# Thioredoxin and a minibinder: reading the interface swap by swap

Target, thioredoxin from flowering plants (Mesangiospermae): MGANFSMVESESGPSRVVIDFSATWCGPCQFIEPTFKELSSKYTNVDFVKIDVDELEAVAQEFAVEAMPTFIFVKKGKVVDKVVGARKDELQTKIEKHRT

Starting design, an 89-residue minibinder: EKRILATISRNNGGLIEMYVEKDKDGNEHLIIDVGGKILDYIMEFSPSQLARILLKLIAYRNKSDEEIIEAIEEEIEEIKEELEEEEEQ

The two are predicted to dock like this:
Amino acid sequence: MGANFSMVESESGPSRVVIDFSATWCGPCQFIEPTFKELSSKYTNVDFVKIDVDELEAVAQEFAVEAMPTFIFVKKGKVVDKVVGARKDELQTKIEKHRT
Amino acid sequence: EKRILATISRNNGGLIEMYVEKDKDGNEHLIIDVGGKILDYIMEFSPSQLARILLKLIAYRNKSDEEIIEAIEEEIEEIKEELEEEEEQ
Repeated sequence: MGANFSMVESESGPSRVVIDFSATWCGPCQFIEPTFKELSSKYTNVDFVKIDVDELEAVAQEFAVEAMPTFIFVKKGKVVDKVVGARKDELQTKIEKHRT
Repeated sequence: EKRILATISRNNGGLIEMYVEKDKDGNEHLIIDVGGKILDYIMEFSPSQLARILLKLIAYRNKSDEEIIEAIEEEIEEIKEELEEEEEQ
């Protein structure tokens, strides 16, 4: 019985996660990082994950990340949206859209 | 030095960090820091194995520290068992 290790997050419970796929060499990623941190403090019912795509390439491939930064929105274990690029207003708008 | 692979926020205000650092002999270690409790492994994981570990951390991020550590230890043990089976075949 391998329920806990399947990593089947979609089945195990409702949560709202924003995953920031970034790289240390990425200027736009550095540009939006303060906004990402500010939003994480504002929307405390949403969890925030930051992933280095060069170190964790298999995860980036699983989510079809092709450009940095990319923000993947997961709700109840399912990808429900994404933001490609350092688009501050779109990032906040989609957090607002999916936090409920 | 310290090479951060991922950070995960928790609802208790804490953080989980997954990073790599070298020991005095130059060998890389995977470090998983759960609320100040350190898991320390020789870094010999493939990108797909690192992904398995990270996804488990994300799924368990808001469980107790002990539950997170147990789940990660179990996942890594499964990874090692899979490697042993492949070598025996």

Every structure and outcome below is a structure prediction model's opinion of the interface, not a laboratory measurement.

The site centers on a target strand, Asp47 to Asp52. The binder's first strand runs alongside it, with backbone hydrogen bonds to the target's Phe48, Lys50 and Asp52. The binder's first helix lays Leu54, Leu55 and Ile58 over greasy target residues, including Met7, Val49, Ile51 and Leu56. Two acidic target residues, Asp47 and Glu55, face the binder's Arg61 and Arg3. Each trial changes the incumbent, the best design so far.

## Trial 1: Arg61Lys/Ile79Ala

What happens when the starting design takes Arg61Lys/Ile79Ala?

Prediction: the pair is strongly deleterious, and the starting design remains the incumbent.

Arg61, in a loop, rests against the target's Asp47 and forms a salt bridge with it. Lys61 keeps the contact but not the salt bridge. Position 79, on the second helix, has no steady target contact before or after. The missing salt bridge is the visible loss, but it does not clearly explain so large a drop, and the two swaps are not separated.

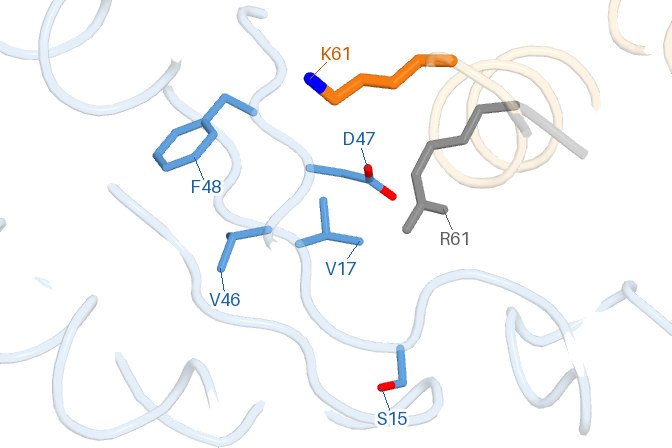
Close-up of Arg61Lys, with the old side chain gray, the new one orange and the target's Ser15, Val17, Val46, Asp47 and Phe48 blue. Here and below, any dashes link polar atoms that lie close in one sampled model; a bond that most other predictions lack is treated as absent in the text.

## Trial 2: Ser9Trp

What does Ser9Trp do in the middle of the binder's first strand?

Prediction: it ranks far higher and becomes the incumbent.

Ser9 shares backbone hydrogen bonding with the target's Phe48, and its side chain also bonds to that residue's backbone. Trp9 keeps the backbone pairing and spreads over the target's Phe36, Ser40, Phe48 and Lys50. The likely reason is size: a broad aromatic ring covers surface that serine cannot reach.

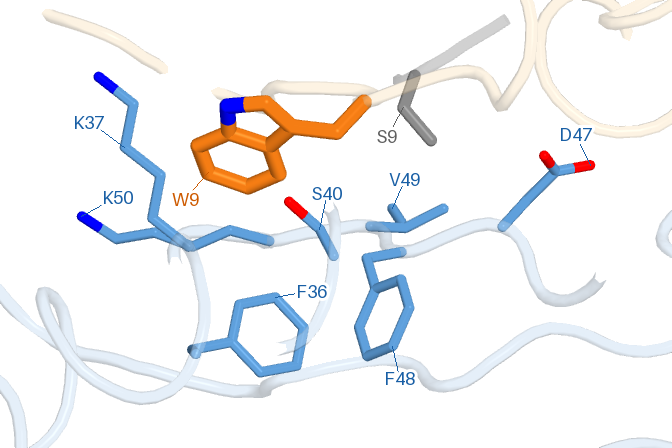
Close-up of Ser9Trp with the target's Phe36, Lys37, Ser40, Asp47, Phe48, Val49 and Lys50.

## Trial 3: Ile58Lys

Can the helix carry a charge at position 58, through Ile58Lys?

Prediction: the swap strongly destabilizes the complex, so the incumbent stands.

Ile58 lies against the target's Val8. Lys58 touches Phe5, Val17 and Val49 and gains a salt bridge with Asp47, yet the pose shifts and the binder's Leu54 loses the target's Leu56. Probably the new salt bridge does not repay the cost of placing a charge among greasy residues.

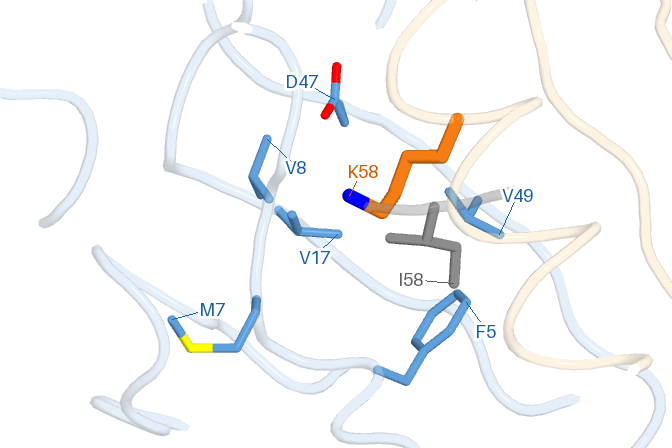
Close-up of Ile58Lys with the target's Phe5, Met7, Val8, Val17, Asp47 and Val49.

## Trial 4: Arg3Lys/Leu5Tyr

How does the start of the first strand take Arg3Lys/Leu5Tyr?

Prediction: neutral. The incumbent is kept.

Arg3 has a salt bridge with the target's Glu55; Lys3 still touches Glu55 without one. Tyr5 keeps leucine's backbone pairing with Asp52 and its contacts with Glu55 and Leu56, and adds a hydrogen bond to Glu55. One polar contact may simply offset the other.

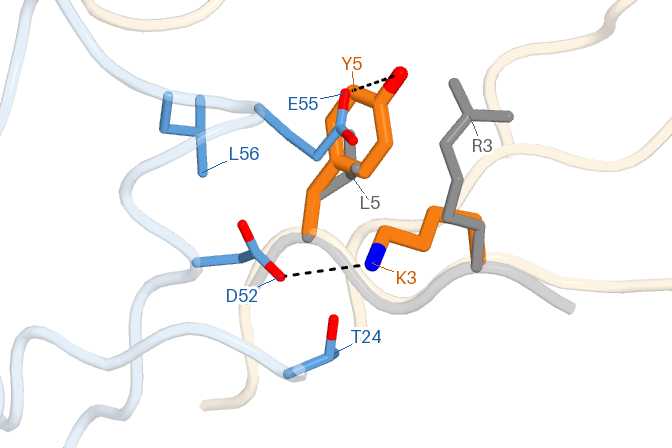
Close-up of Leu5Tyr and Arg3Lys with the target's Thr24, Asp52, Glu55 and Leu56.

## Trial 5: Val20Arg/Leu55Phe

Does Val20Arg/Leu55Phe, one swap on the second strand and one on the first helix, help or harm?

Prediction: the pair is beneficial, and it becomes the incumbent.

Val20 has no steady target contact, and Arg20 only grazes Glu55. Leu55 has marginal contact with the target's Met7, Val8 and Glu62, whereas Phe55 sits firmly against Met7, Val8, Val59 and Phe63. The larger aromatic side chain plausibly helps, though the pair is never split.

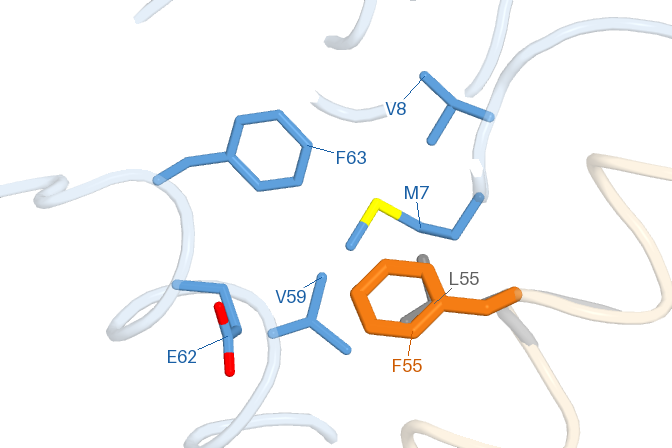
Close-up of Leu55Phe with the target's Met7, Val8, Val59, Glu62 and Phe63.

## Trial 6: Leu5Val/Ala59Asn

What follows from Leu5Val/Ala59Asn?

Prediction: this pair ranks lower, and the incumbent is unchanged.

Val5 retains the pairing with the target's Asp52 and the contacts with Glu55 and Leu56. At 59, on the helix, alanine's backbone hydrogen bond with Glu11 gives way to an asparagine side chain bonded to Met7's backbone and resting on Val8. Arg20 gains a salt bridge with Glu55, but Trp9 loses Ser40, Leu54 loses Val59 and Phe55 loses Phe63. Those lost contacts may matter; which swap causes them is unresolved.

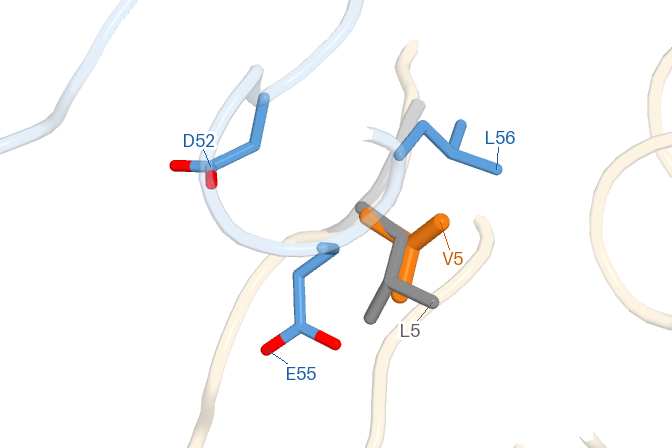
Close-up of Leu5Val with the target's Asp52, Glu55 and Leu56.

## Trial 7: Ala59Glu

And if position 59 alone changes, as Ala59Glu?

Prediction: harmless, with no real change in rank. The incumbent holds.

The backbone hydrogen bond moves from the target's Glu11 to its Met7. No contact is listed for the new side chain itself, which may be why the charge makes little difference.

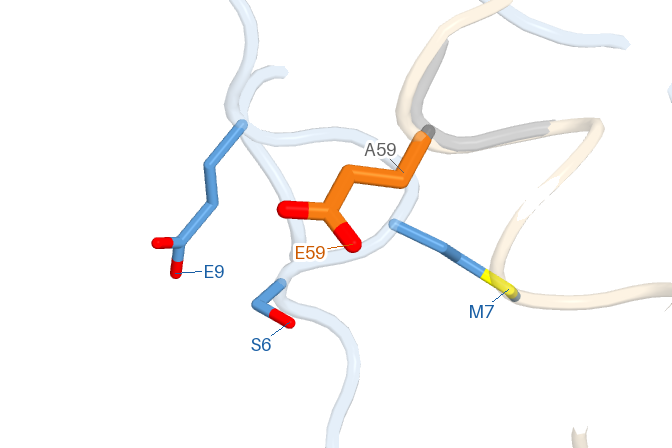
Close-up of Ala59Glu with the target's Ser6, Met7 and Glu9.

## Trial 8: Asn11Lys

Would a longer, positive side chain suit the loop after the first strand, as in Asn11Lys?

Prediction: neutral again, so the incumbent stays.

Asn11 touches the target's Pro14, and its backbone bonds to Asp47. Lys11 keeps that backbone bond and leans on Asn45 and Asp47 instead. Nearby, Phe55 loses Val8, Arg61 loses a hydrogen bond to Pro14's backbone and Asn62 loses Gly13. Gains beside acidic Asp47 may be balanced by these losses.

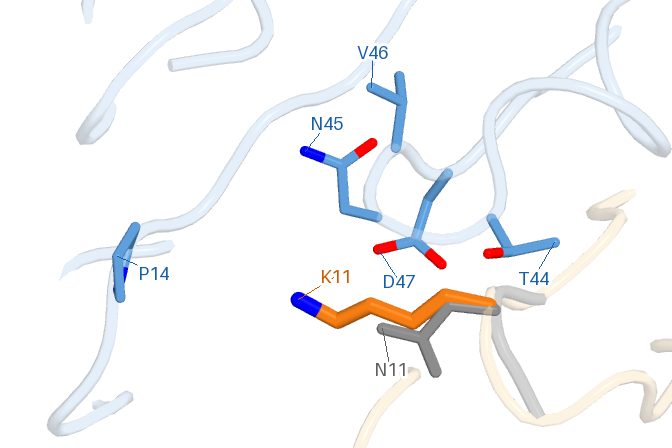
Close-up of Asn11Lys with the target's Pro14, Thr44, Asn45, Val46 and Asp47.

## Trial 9: Arg3His/Phe55Met

How does the incumbent respond to Arg3His/Phe55Met?

Prediction: deleterious; the swaps are not carried forward.

His3 exchanges a salt bridge with the target's Glu55 for a hydrogen bond. Met55 keeps Met7 but gives up Val8, Val59 and Phe63. Arg20 gains a salt bridge with Glu55, while Trp9 loses Ser40 and Leu54 loses Val59. Reduced greasy contact around 55 is a reasonable suspect, but the pair is not separated.

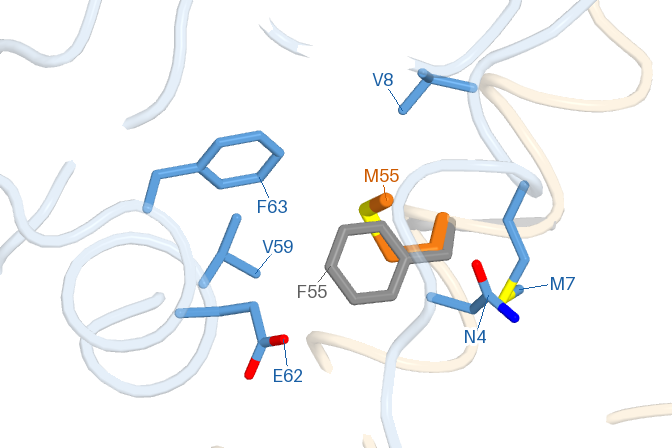
Close-up of Phe55Met with the target's Asn4, Met7, Val8, Val59, Glu62 and Phe63.

## Trial 10: Trp9Ser/Phe55Leu/Asn62Asp

What does the triple swap Trp9Ser/Phe55Leu/Asn62Asp do?

Prediction: it destabilizes the complex, and the incumbent remains.

Ser9 keeps only the backbone pairing with Phe48, losing the tryptophan's cover over the target's Phe36, Lys37, Ser40 and Lys50. Leu55 retains Met7 alone. Asp62, in a loop, loses a hydrogen bond to the target's Asp47 and brings a like charge near it. Lost aromatic contact fits the result, though no swap can be blamed singly.

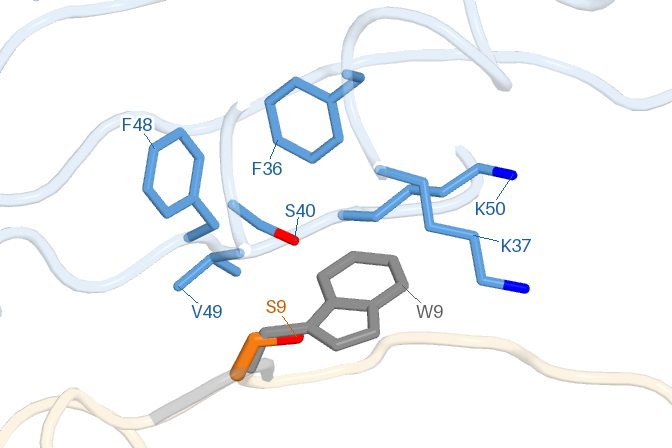
Close-up of Trp9Ser with the target's Phe36, Lys37, Ser40, Phe48, Val49 and Lys50.

## Trial 11: Leu50Asp/Leu54Phe

Can the helix accept Leu50Asp/Leu54Phe?

Prediction: the pair is neutral, leaving the incumbent in place.

Position 50 has only marginal contact with the target's Glu55 and Leu56 either way. Phe54 keeps Ile51 and Val59 and adds Val49 and Leu56. The larger ring's extra contact may be offset by an acidic side chain near Glu55.

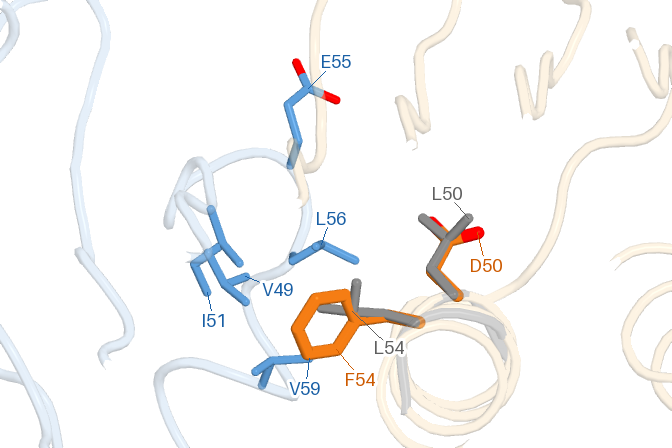
Close-up of Leu54Phe and Leu50Asp with the target's Val49, Ile51, Glu55, Leu56 and Val59.

## Trial 12: Ile8Asn/Ser48Thr

Is Ile8Asn/Ser48Thr tolerated?

Prediction: no, it is strongly harmful, and the incumbent survives.

Asn8, on the first strand, still touches the target's Val49, as Ile8 does. Position 48, on the helix, stays at the edge of Ala58. Asn62 loses contacts with Ser10 and Gly13. A polar side chain against valine is a poor match, which may explain part of the drop.

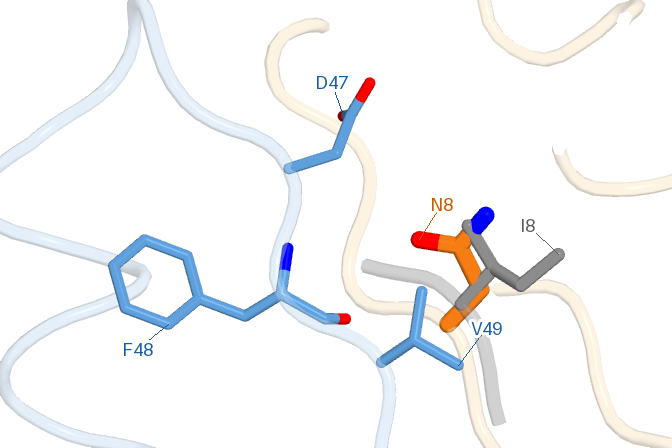
Close-up of Ile8Asn with the target's Asp47, Phe48 and Val49.

## Trial 13: Asn11Ser/Leu50Lys/Arg61Ile

What comes of Asn11Ser/Leu50Lys/Arg61Ile?

Prediction: the trio is helpful and becomes the incumbent.

Ser11 keeps the backbone bond to the target's Asp47, adds another hydrogen bond to it and touches Asn45. Lys50 bonds to Glu55's backbone. Ile61 gives up arginine's salt bridge with Asp47 but rests on Pro14 and Asp47. Phe55 loses Met7 and Val8, while Arg20 now forms a salt bridge with Glu55. Added positive charge near Glu55 may help, but credit cannot be divided.

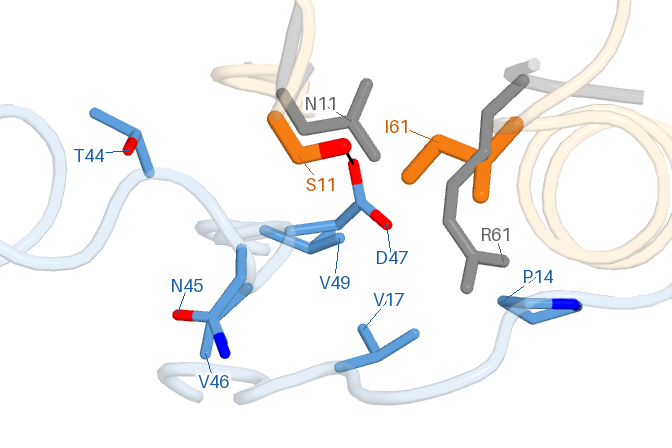
Close-up of Arg61Ile and Asn11Ser with the target's Pro14, Val17, Thr44, Asn45, Val46, Asp47 and Val49.

## Trial 14: Arg20Lys/Ile58Phe

Do the like-for-like swaps Arg20Lys/Ile58Phe shift the balance?

Prediction: they are neutral, and the incumbent stays.

Lys20 preserves the salt bridge with the target's Glu55. Phe58 leaves Phe5 for Ile19 and Val49. Charge and greasiness are both conserved, a likely reason for the small effect.

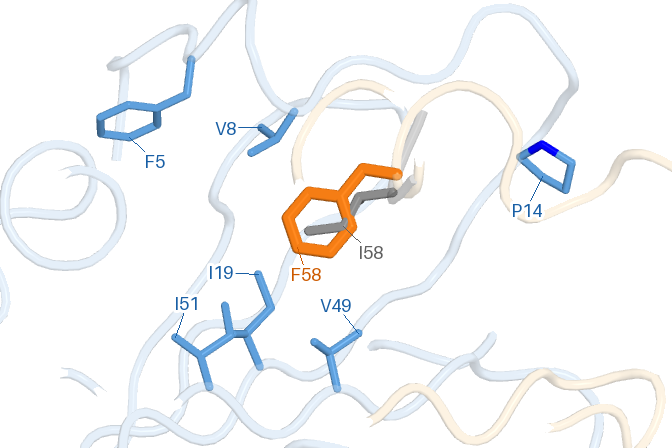
Close-up of Ile58Phe with the target's Phe5, Val8, Pro14, Ile19, Val49 and Ile51.

## Trial 15: Leu5Phe/Phe55Ser/Lys63Met

What is the fate of Leu5Phe/Phe55Ser/Lys63Met?

Prediction: about level with the incumbent, which is retained.

Phe5 keeps leucine's contacts. Ser55 loses the target's Val59, Glu62 and Phe63 but bonds to Ser6's backbone. Met63, in a loop, settles on Ser12. Leu54 gains Phe5 and Ile58 gains Pro14. These gains may compensate, but the contacts do not settle it.

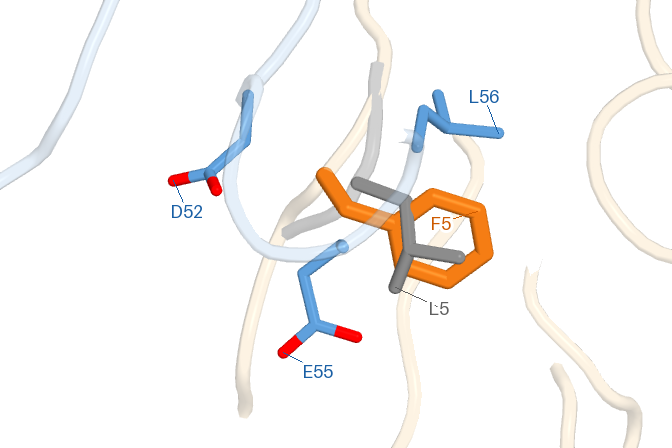
Close-up of Leu5Phe with the target's Asp52, Glu55 and Leu56.

## Trial 16: Ser48Thr/Lys63Tyr

Does Ser48Thr/Lys63Tyr matter?

Prediction: harmless, and the incumbent is not replaced.

Both positions stay at the fringe, near the target's Ala58 and Ser12, so there is little to change. Since Thr48 is tolerated here, suspicion in trial 12 leans toward Asn8, although the incumbent differs.

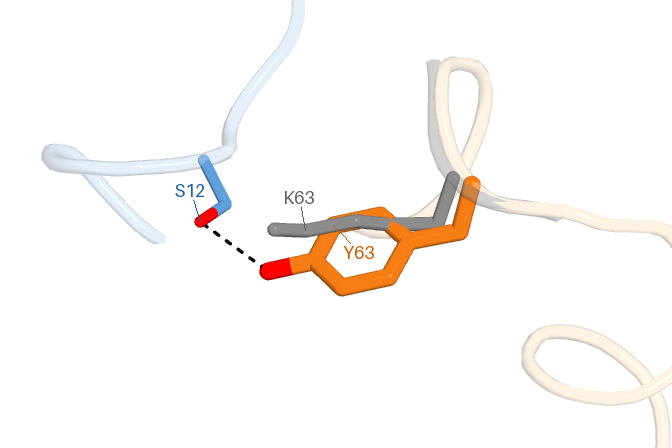
Close-up of Lys63Tyr with the target's Ser12.

## The best design

The overall best is the trial 13 design, predicted to rank far above the start. It carries Ser9Trp, Asn11Ser, Val20Arg, Leu50Lys, Leu55Phe and Arg61Ile.

Final design: EKRILATIWRSNGGLIEMYREKDKDGNEHLIIDVGGKILDYIMEFSPSQKARILFKLIAYINKSDEEIIEAIEEEIEEIKEELEEEEEQ

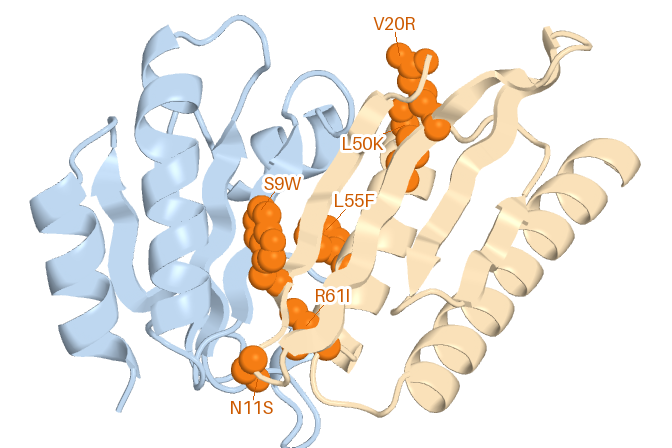
The whole final complex, with the target pale blue, the binder pale orange and the side chains that differ from the start shown as orange spheres.

## What this target wants from a binder

The predictions favor a first strand that pairs with the target's Phe48, Lys50 and Asp52, with a broad aromatic at 9 over Phe36 and Phe48. This is the clearest lesson, because Ser9Trp is tested alone. Position 8 probably wants a greasy side chain against Val49. Position 5 accepts leucine, tyrosine or phenylalanine in neutral combinations; valine appears only in a losing pair.

On the helix, position 58 should stay greasy: lysine alone is strongly unfavorable, while phenylalanine sits in a neutral pair. Phenylalanine at 55 looks useful, but serine there is tolerated in one combination, so the preference is uncertain. Near Glu55, positive side chains at 3, 20 and 50 make sensible partners, though none is proven singly.

Avoid burying charge at 58, and be wary of polar side chains at 8 and added acid near Asp47. Do not assume position 61 needs a salt bridge: lysine appears in a losing pair, isoleucine in a winning trio.